# Reshaping a Nanobody Surface Against the C-Terminal Domain of EF1A

The target is the C-terminal domain of an arthropod translation elongation factor of the EF-Tu/EF1A family, the proteins that deliver aminoacyl-tRNA to the ribosome. The sequence used here may be one domain of the longer protein.

Target sequence: MVMAKPGTVKSHDHLETQVYVLSKEEGGRPKPFTSYFQPQMFCLTWDTSCQVTIPDKEMVMPGEDSKLILRLFKPMVIEQGQRFTLRDGMQTLGTGVVTKILPSLKEDDRQQLLEGKKAREKRLAAQSAKN

The binder is a nanobody, a single antibody domain that meets its target mainly through its CDR loops.

Starting nanobody sequence: QVQLVESGGGLVQTGGSLRLSCAASGRTFSIITMGWFRQAPGKEREFVSSIRLLFDLPFYANSVKGRFTISRDNAKNTVYLQMNSLKAEDTAVYYCAADDSRTRGTIREKNYDYWGQGTQVTVSS

Computed backbone of the complex, before any changes:
Amino acid sequence: MVMAKPGTVKSHDHLETQVYVLSKEEGGRPKPFTSYFQPQMFCLTWDTSCQVTIPDKEMVMPGEDSKLILRLFKPMVIEQGQRFTLRDGMQTLGTGVVTKILPSLKEDDRQQLLEGKKAREKRLAAQSAKN
Amino acid sequence: QVQLVESGGGLVQTGGSLRLSCAASGRTFSIITMGWFRQAPGKEREFVSSIRLLFDLPFYANSVKGRFTISRDNAKNTVYLQMNSLKAEDTAVYYCAADDSRTRGTIREKNYDYWGQGTQVTVSS
Repeated sequence: MVMAKPGTVKSHDHLETQVYVLSKEEGGRPKPFTSYFQPQMFCLTWDTSCQVTIPDKEMVMPGEDSKLILRLFKPMVIEQGQRFTLRDGMQTLGTGVVTKILPSLKEDDRQQLLEGKKAREKRLAAQSAKN
Repeated sequence: QVQLVESGGGLVQTGGSLRLSCAASGRTFSIITMGWFRQAPGKEREFVSSIRLLFDLPFYANSVKGRFTISRDNAKNTVYLQMNSLKAEDTAVYYCAADDSRTRGTIREKNYDYWGQGTQVTVSS
């Protein structure tokens, strides 16, 4: 009996996916989104923020499906064919499937991604303190 | 271009079960969503269930959640509606419908361009 070798399960941070975005009547978020939108990806037992790129069109409307490139803020265990859910805060955005694992993000690209997240989080925190 | 044929309707007693089938033929490769609607005598046609085929993602009307299950057979271009714990209020003509990406969402009957002829389901005590 051959045991699986250490390191045979890989984390990934760069995914090509196909996603169905729920309509309002289906319980989804009622607003369209464009590239650089930052929802949360929920898969198995984990979740992470991610950044969306829409390669084939300018925006995705509720009730449409689209190819989405996802850049995960944290590398996560995932494989091609895995289904997942996207959410924007309390609202379900849609459900998707990983169609391809893309090359891992380079360190500079990850730093740019995370710097944007920190700036966004600082702005939202300051906004909440005013309310 | 797409033809839909329902089957599996009939007479059943309250608490019973039926399984409806909808076979699609023609240019079926373009179908992205299939759904079930029903119309009781004197009433408007209403949504029952739908499924986004690529994502295997079902939706249900509140009145049937927990009792009805939509499923599909990828190899046969067929969707099924398993109806359990049937009630008199489920009596209706059930229609299969299909959408090939011309509208957004899966719940409104206007989302669907192709319709079957319907199959009668009668629930009696």

Structures and binding outcomes alike are computed here, not measured. Numbering runs sequentially along each chain as shown, so nanobody positions may differ from those in standard antibody schemes.

The site on the target joins two kinds of surface. One is a patch of strands, where Gln18, Val19 and Tyr20 lie near Asp65, Arg83, Thr95 and Gly96. The other is an acidic edge, with Glu25 and Glu26 in a helix and Glu64 in a strand.

In the starting model, the nanobody's CDR2 covers the strands. Its Phe55 packs against target Gln18, Val19, Tyr20, Asp65, Thr95 and Gly96, while its backbone hydrogen-bonds to target Arg83. Nearby, Arg52 forms a salt bridge with target Asp65, and Leu57 and Phe59 rest on target Tyr20. CDR3 faces the acidic edge: Arg104 pairs with target Glu64, Arg108 with target Glu25, and Thr106 hydrogen-bonds to target Glu26. Ile107 packs against both helix glutamates.

Each variant below is built on the parent, meaning the best design so far.

## 1. Phe55Trp

The first parent is the starting design, and the edit enlarges an aromatic side chain in the middle of CDR2. The variant is predicted to bind worse, so the parent stands. Phe55 touches six target residues, from Gln18 to Gly96, and its backbone holds Arg83. For Trp55 the model settles on no reliable placement, so no replacement contacts can be read. The likeliest inference is size: the bulkier double ring may not fit where the phenylalanine does.

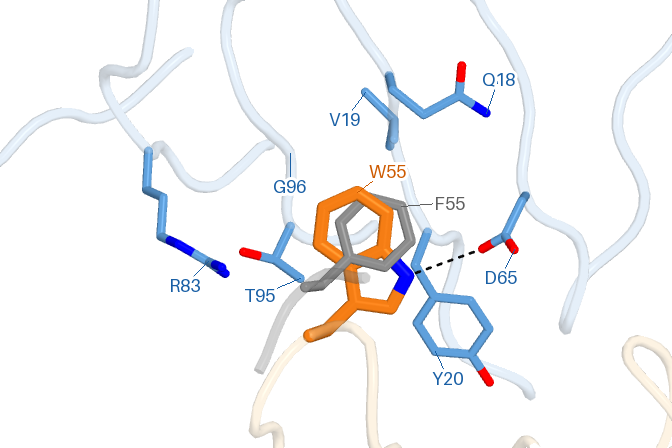
Close-up of Phe55Trp on the nanobody, with target residues Gln18, Val19, Tyr20, Asp65, Arg83, Thr95 and Gly96; the old side chain is gray, the new one orange and the target's residues blue. Only one of the repeated predictions is pictured each time, with dashes for its possible hydrogen bonds; the text goes by what most predictions agree on, which may be fewer bonds.

## 2. Arg108Leu

This edit replaces a charged CDR3 side chain with a nonpolar one. Predicted affinity rises, and Leu108 is carried forward into the parent. Arg108 packs against target Glu25 and forms a salt bridge with it; Leu108 keeps the packing but not the charge pairing. Elsewhere in CDR3, the backbones of Arg102 and Arg104 gain hydrogen bonds with the backbones of target Asp65 and Gly63, while the Arg104 side chain gives up its contacts with target Met61, Gly63 and Glu64. The new backbone bonds may outweigh the lost salt bridges, though the contacts alone cannot prove it.

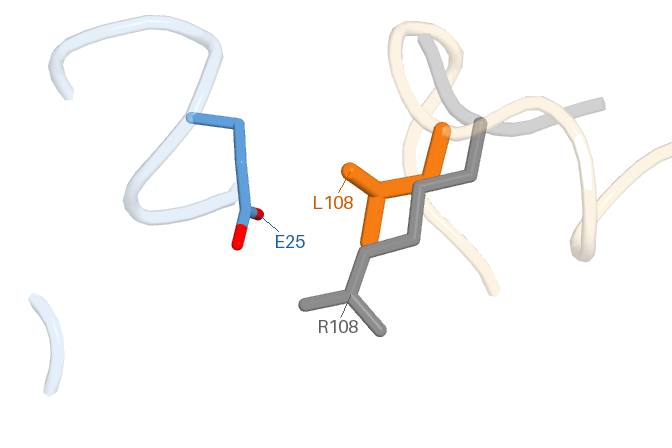
Close-up of Arg108Leu on the nanobody, beside target Glu25.

## 3. Leu54Phe

Here an aliphatic side chain in CDR2 becomes aromatic, next door to Phe55. Predicted affinity increases strongly, and Phe54 joins the parent. Leu54 makes only marginal contact with target Asp65 and Arg83. Phe54 instead packs against target Gln18 and Val97, and the nanobody's Arg102 now packs against target Asp65 as well. A plausible reading is that the larger, flat ring covers a part of the strand surface that leucine leaves largely exposed.

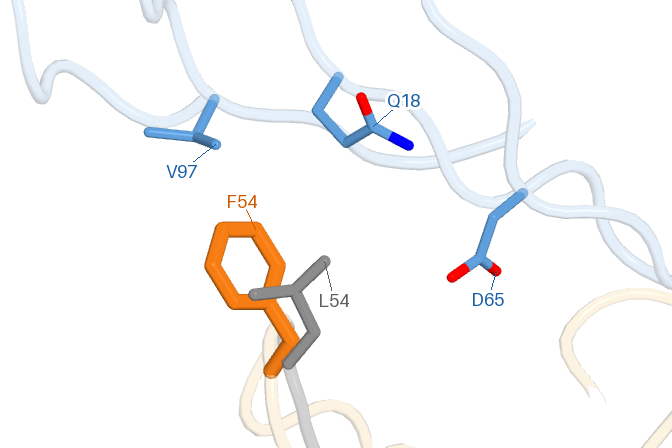
Close-up of Leu54Phe on the nanobody, with target residues Gln18, Asp65 and Val97.

## 4. Arg102Lys

This edit exchanges one positively charged CDR3 residue for another. Predicted affinity is essentially unchanged, and the parent keeps Arg102. In the parent, Arg102 meets target Asp65 in three ways: a hydrogen bond between backbones, side-chain packing and a salt bridge. Lys102 retains the first two, but the salt bridge is no longer seen. Since lysine is still positively charged, it may keep some general attraction to the aspartate, which would fit the small effect.

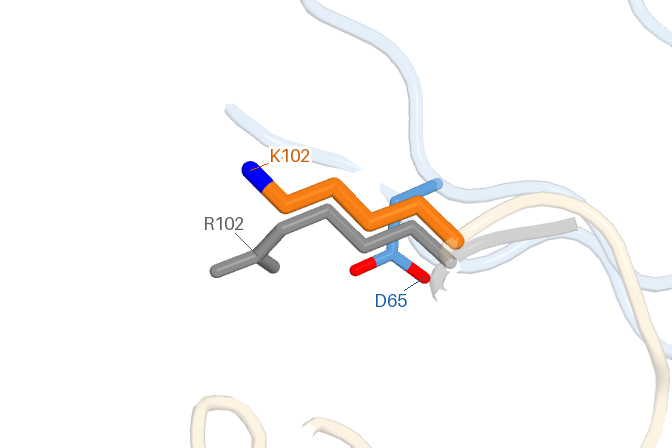
Close-up of Arg102Lys on the nanobody, facing target Asp65.

## 5. Arg102Lys and Thr106Ile

Two CDR3 edits are made together, the second putting a nonpolar side chain in place of a small polar one. The variant is predicted to bind far worse, and neither edit is kept. Thr106 packs against target Glu26 and hydrogen-bonds to it through both backbone and side chain. In the variant, neither Lys102 nor Ile106 has a dependable placement. Because Arg102Lys alone changes little on this same parent, suspicion falls on Thr106Ile, or on the pairing. With no new contacts to read, the mechanism stays open.

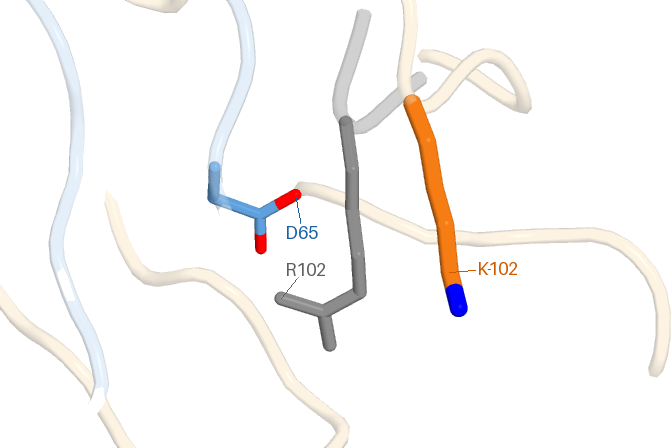
Close-up of Arg102Lys in the double variant, facing target Asp65.

## 6. Thr106Lys and Ile107Val

These edits alter neighboring CDR3 residues that face the target's acidic helix: one brings in a positive charge, the other trims a nonpolar side chain. Predicted affinity falls sharply, and the parent is unchanged. Before the edits, Thr106 hydrogen-bonds to target Glu26, and Ile107 packs against target Glu25 and Glu26. Afterward, the model fixes neither side chain with any certainty. A lysine near two glutamates might look favorable on charge alone, so charge does not explain the loss, and the two edits cannot be separated.

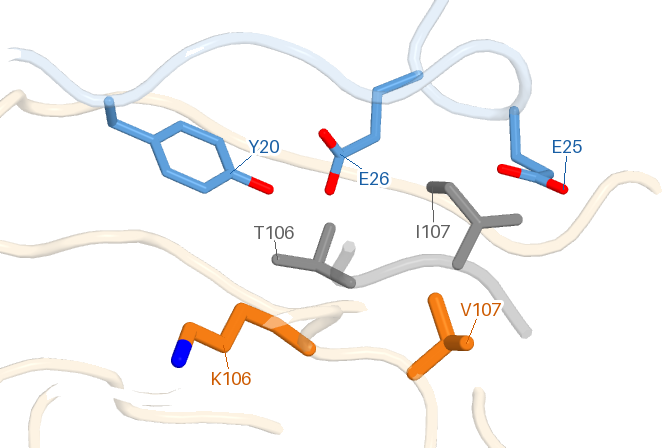
Close-up of Thr106Lys and Ile107Val on the nanobody, with target residues Tyr20, Glu25 and Glu26.

## 7. Phe55Ile

The edit returns to the center of CDR2, replacing the aromatic ring with a smaller, branched aliphatic chain. The variant is predicted to bind worse, and Phe55 stays. The backbone hydrogen bond to target Arg83 survives, but Ile55 packs against target Arg83, Thr95, Gly96 and Val97, leaving Gln18, Val19, Tyr20 and Asp65. Phe54 moves partly into the gap, gaining Val19, Tyr20 and Asp65 while losing Val97, and Arg102 loses its side-chain contacts with target Asp65. Isoleucine probably offers too little surface to replace the ring.

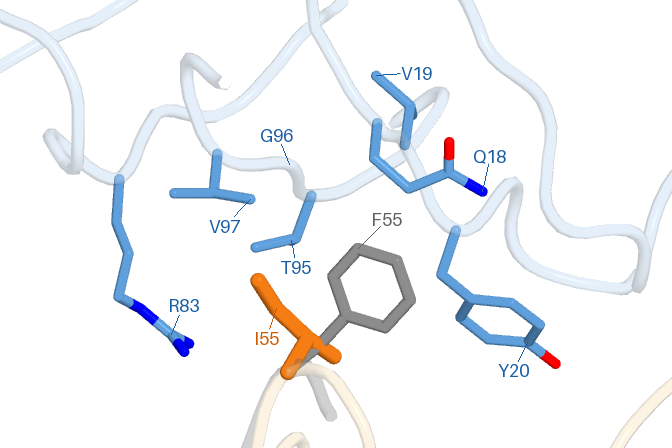
Close-up of Phe55Ile on the nanobody, with target residues Gln18, Val19, Tyr20, Arg83, Thr95, Gly96 and Val97.

## 8. Asp99Ser and Arg102Lys

This variant pairs the lysine at position 102 with a second CDR3 edit, which removes a negative charge. Predicted affinity rises, and both Ser99 and Lys102 enter the parent. Position 99 has no steady contact with the target before or after. Lys102 keeps its backbone hydrogen bond and packing with target Asp65, without the salt bridge. As Arg102Lys alone makes little difference, the gain seems to need Asp99Ser, alone or in combination. Less repulsion from the acidic target surface is one possible reason, but the contacts do not show it.

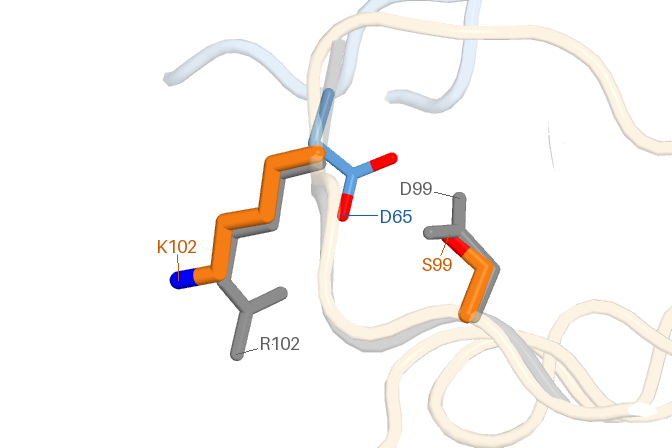
Close-up of Arg102Lys and Asp99Ser on the nanobody, with target Asp65.

## 9. Phe54Ile

At position 54, the aromatic ring now gives way to a branched aliphatic chain. Predicted affinity decreases, and the parent keeps Phe54. That ring packs against target Gln18 and Val97; Ile54 loses both and only grazes target Arg83. Like the original leucine, isoleucine is nonpolar but makes little contact here, which suggests that the breadth of an aromatic ring matters more than greasiness alone.

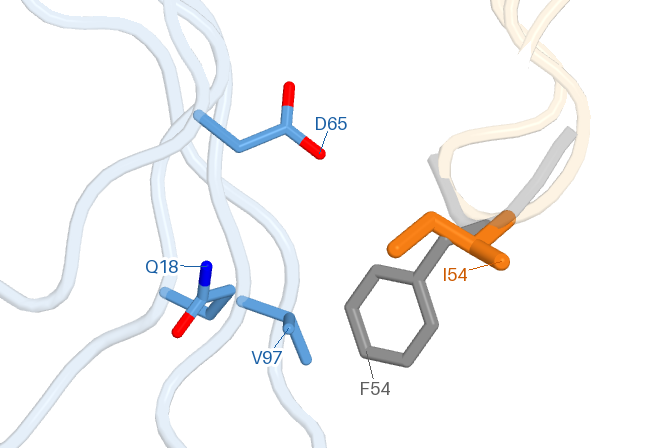
Close-up of Phe54Ile on the nanobody, with target residues Gln18, Asp65 and Val97.

## 10. Phe55Ile

The edit at position 55 is made again, this time on a parent that carries Ser99 and Lys102. Once more the variant is predicted to bind worse, and it is set aside. Ile55 keeps the backbone hydrogen bond to target Arg83 and packs against Arg83, Thr95, Gly96 and Val97, but gives up Gln18, Val19, Tyr20 and Asp65. Phe54 again trades Val97 for Val19, Tyr20 and Asp65. Leu57 also loses target Thr95, and Thr106 its packing on target Glu26. The smaller side chain again appears unable to cover the phenylalanine's full footprint.

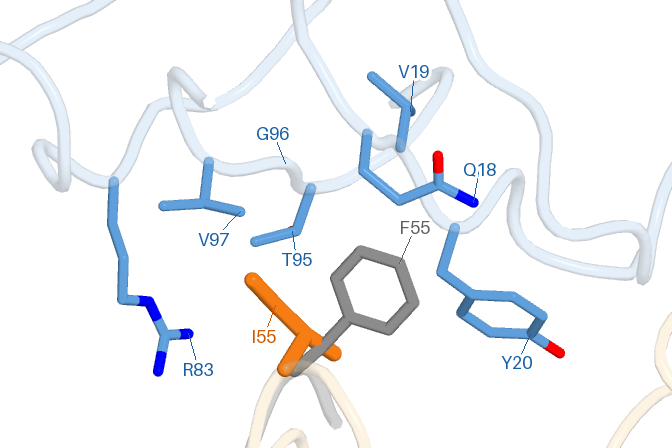
Close-up of Phe55Ile on the later parent, with target residues Gln18, Val19, Tyr20, Arg83, Thr95, Gly96 and Val97.

## 11. Phe55Ser

Serine, small and polar, takes the place of the same phenylalanine. Predicted affinity falls by a large margin, and the parent is retained. Phe55 lies across target Gln18, Val19, Tyr20, Asp65, Thr95 and Gly96, whereas the model gives Ser55 no trustworthy position. The simplest inference is that serine lacks the nonpolar surface needed to fill this central place.

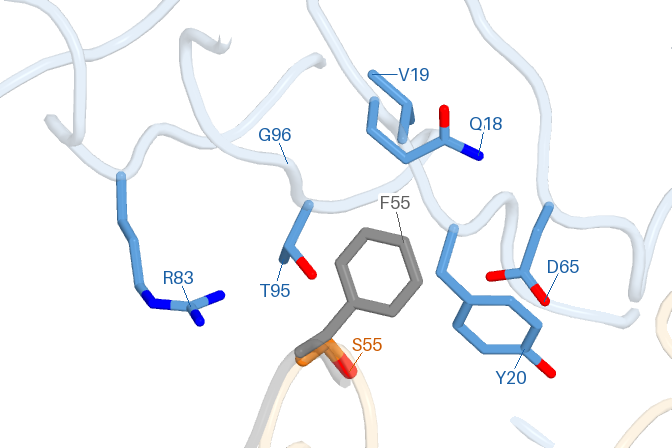
Close-up of Phe55Ser on the nanobody, with target residues Gln18, Val19, Tyr20, Asp65, Arg83, Thr95 and Gly96.

## 12. Phe54Tyr

This edit keeps the ring at position 54 and adds a hydroxyl group. The variant is predicted to bind about as well as the parent, which remains in place. Tyr54 packs against target Gln18 and Val97, just as Phe54 does, while neighboring Phe55 loses its contact with target Thr95. The shared aromatic ring likely accounts for the similar result; the hydroxyl brings no new contact.

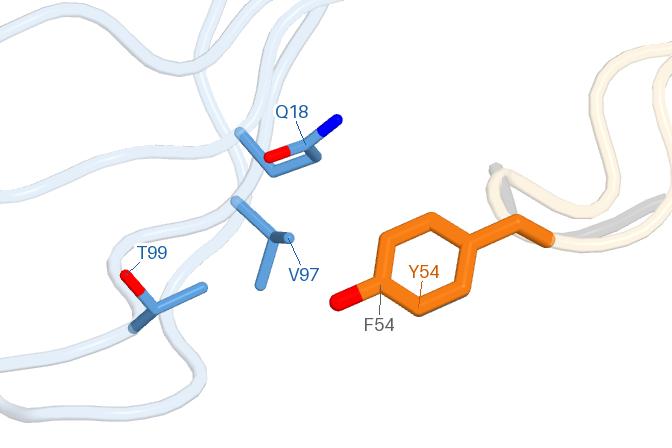
Close-up of Phe54Tyr on the nanobody, with target residues Gln18, Val97 and Thr99.

## 13. Arg104Gly

In CDR3, a long, positively charged side chain is removed altogether. The variant is predicted to bind much worse, and Arg104 stays. The backbone hydrogen bond between position 104 and target Gly63 persists, and Gly105 adds another to the same residue. However, the nanobody's Arg52 loses its side-chain hydrogen bond to the backbone of Gly63. These changes do not fully account for so large a drop; losing a positive charge near target Glu64 and Asp65 may contribute.

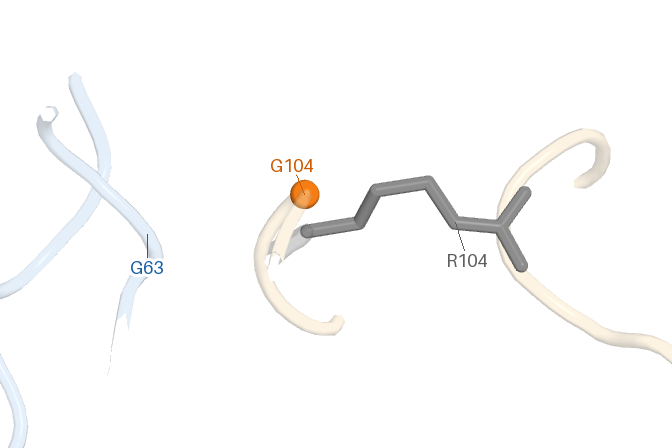
Close-up of Arg104Gly on the nanobody, with target Gly63.

## 14. Arg104Lys and Thr106Met

Two CDR3 positions change at once: one keeps its positive charge, while the other exchanges a small polar side chain for a longer nonpolar one. Predicted affinity barely moves, and the parent is kept. Lys104 preserves the backbone hydrogen bond with target Gly63. Met106 keeps the backbone hydrogen bond to target Glu26 and packs against Glu26 and Tyr20, but the side-chain hydrogen bond is gone, and Phe59 loses its packing on Tyr20. Methionine's added packing may offset the lost polar contact, although the pair was not tested separately.

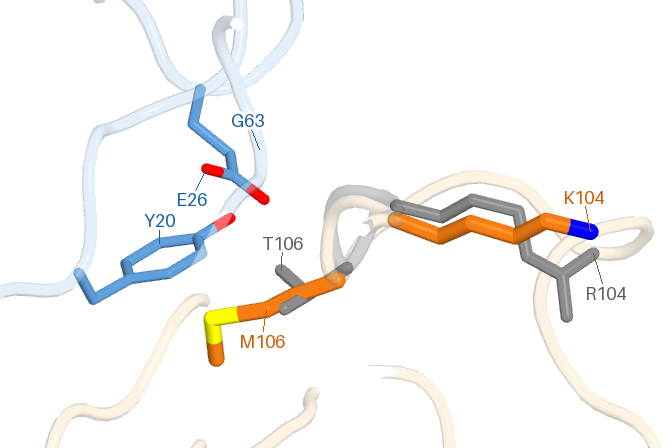
Close-up of Thr106Met and Arg104Lys on the nanobody, with target residues Tyr20, Glu26 and Gly63.

## 15. Lys102Ser and Ile107Thr

Both edits shorten CDR3 side chains and make them polar and uncharged. The variant is predicted to bind worse, and the parent carries on unchanged. Ser102 keeps both the backbone hydrogen bond and the packing that Lys102 has with target Asp65. The visible difference is at position 107, where isoleucine packs against target Glu25 and Glu26 but threonine scarcely reaches them. That loss of nonpolar contact is a reasonable suspect, though the lost charge at 102 cannot be excluded.

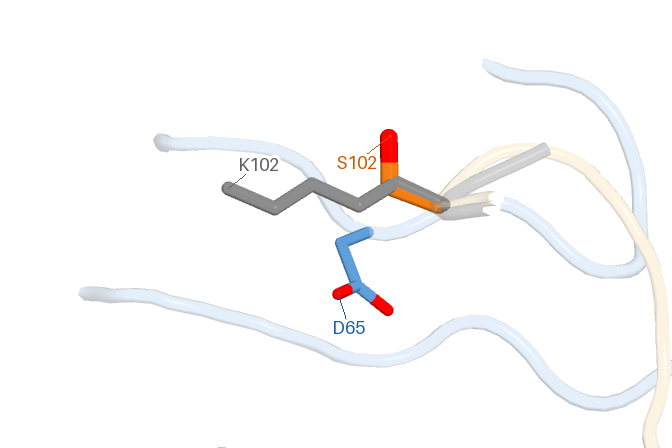
Close-up of Lys102Ser on the nanobody, with target Asp65.

## 16. Arg52Leu and Phe55Lys

This pair reverses the chemistry of two CDR2 positions, making the charged one nonpolar and the aromatic one charged. Predicted affinity drops steeply, and neither edit is adopted. In the parent, Arg52 packs against target Tyr20, forms a salt bridge with Asp65 and hydrogen-bonds through its side chain to the backbone of Gly63; Phe55 covers the strands. Neither replacement has a clear modelled position. Leucine cannot form Arg52's salt bridge, which may be part of the cost, but the two edits' shares are unknown.

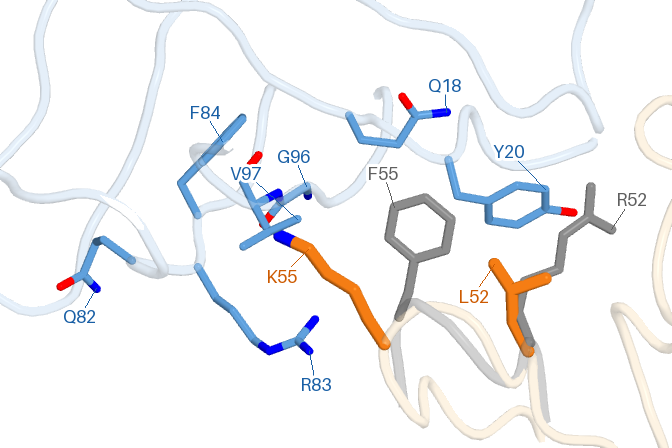
Close-up of Phe55Lys and Arg52Leu, with the variant laid onto the earlier design's pose, near target residues Gln18, Tyr20, Gln82, Arg83, Phe84, Gly96 and Val97.

## The final design

The best design is the parent left standing after the last variant. It carries Leu54Phe, Asp99Ser, Arg102Lys and Arg108Leu, and is predicted to bind far better than the starting nanobody.

Final nanobody sequence: QVQLVESGGGLVQTGGSLRLSCAASGRTFSIITMGWFRQAPGKEREFVSSIRLFFDLPFYANSVKGRFTISRDNAKNTVYLQMNSLKAEDTAVYYCAASDSKTRGTILEKNYDYWGQGTQVTVSS

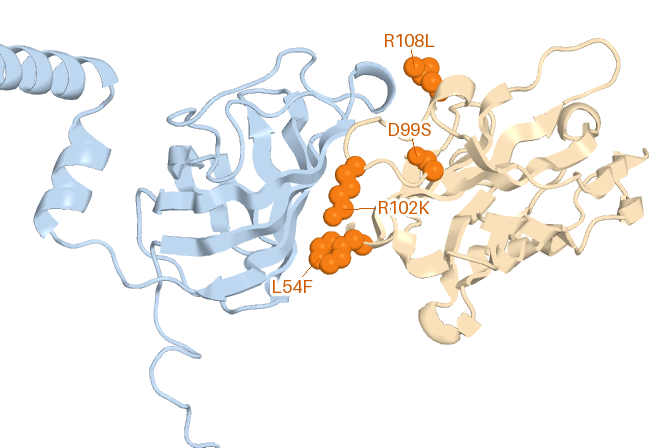
The whole final complex, with the target in pale blue, the nanobody in pale orange and the side chains that differ from the start shown as orange spheres.

## What this target wants from a binder

The predictions favor a CDR2 that lays two neighboring aromatic rings on the target's strands. Position 55 wants phenylalanine itself: tryptophan, isoleucine and serine are all predicted to be worse, and lysine fails in company with Arg52Leu. Position 54 wants an aromatic ring over target Gln18 and Val97; phenylalanine and tyrosine are predicted to be nearly equal, while leucine and isoleucine fall short. Arg52, which reaches target Asp65 and Gly63, is best kept, though it was changed only alongside position 55.

In CDR3, the predictions favor leucine over arginine at position 108, even beside target Glu25, so an available salt bridge is not always worth having. Position 102 accepts arginine or lysine about equally, with serine in doubt because it was tried only with Ile107Thr. Position 104 should not be glycine, and lysine appears tolerable there. At position 106, threonine is a sound choice and methionine seems acceptable, but isoleucine and lysine accompany large predicted losses. Isoleucine at 107 is worth keeping for its packing on the helix glutamates, although its replacements were never tested alone. Serine at 99 looks preferable to aspartate, for reasons the contacts leave unexplained.

What to avoid, then, is shrinking or charging the center of CDR2, stripping the side chain from position 104, or assuming that opposite charges alone will secure the acidic edge.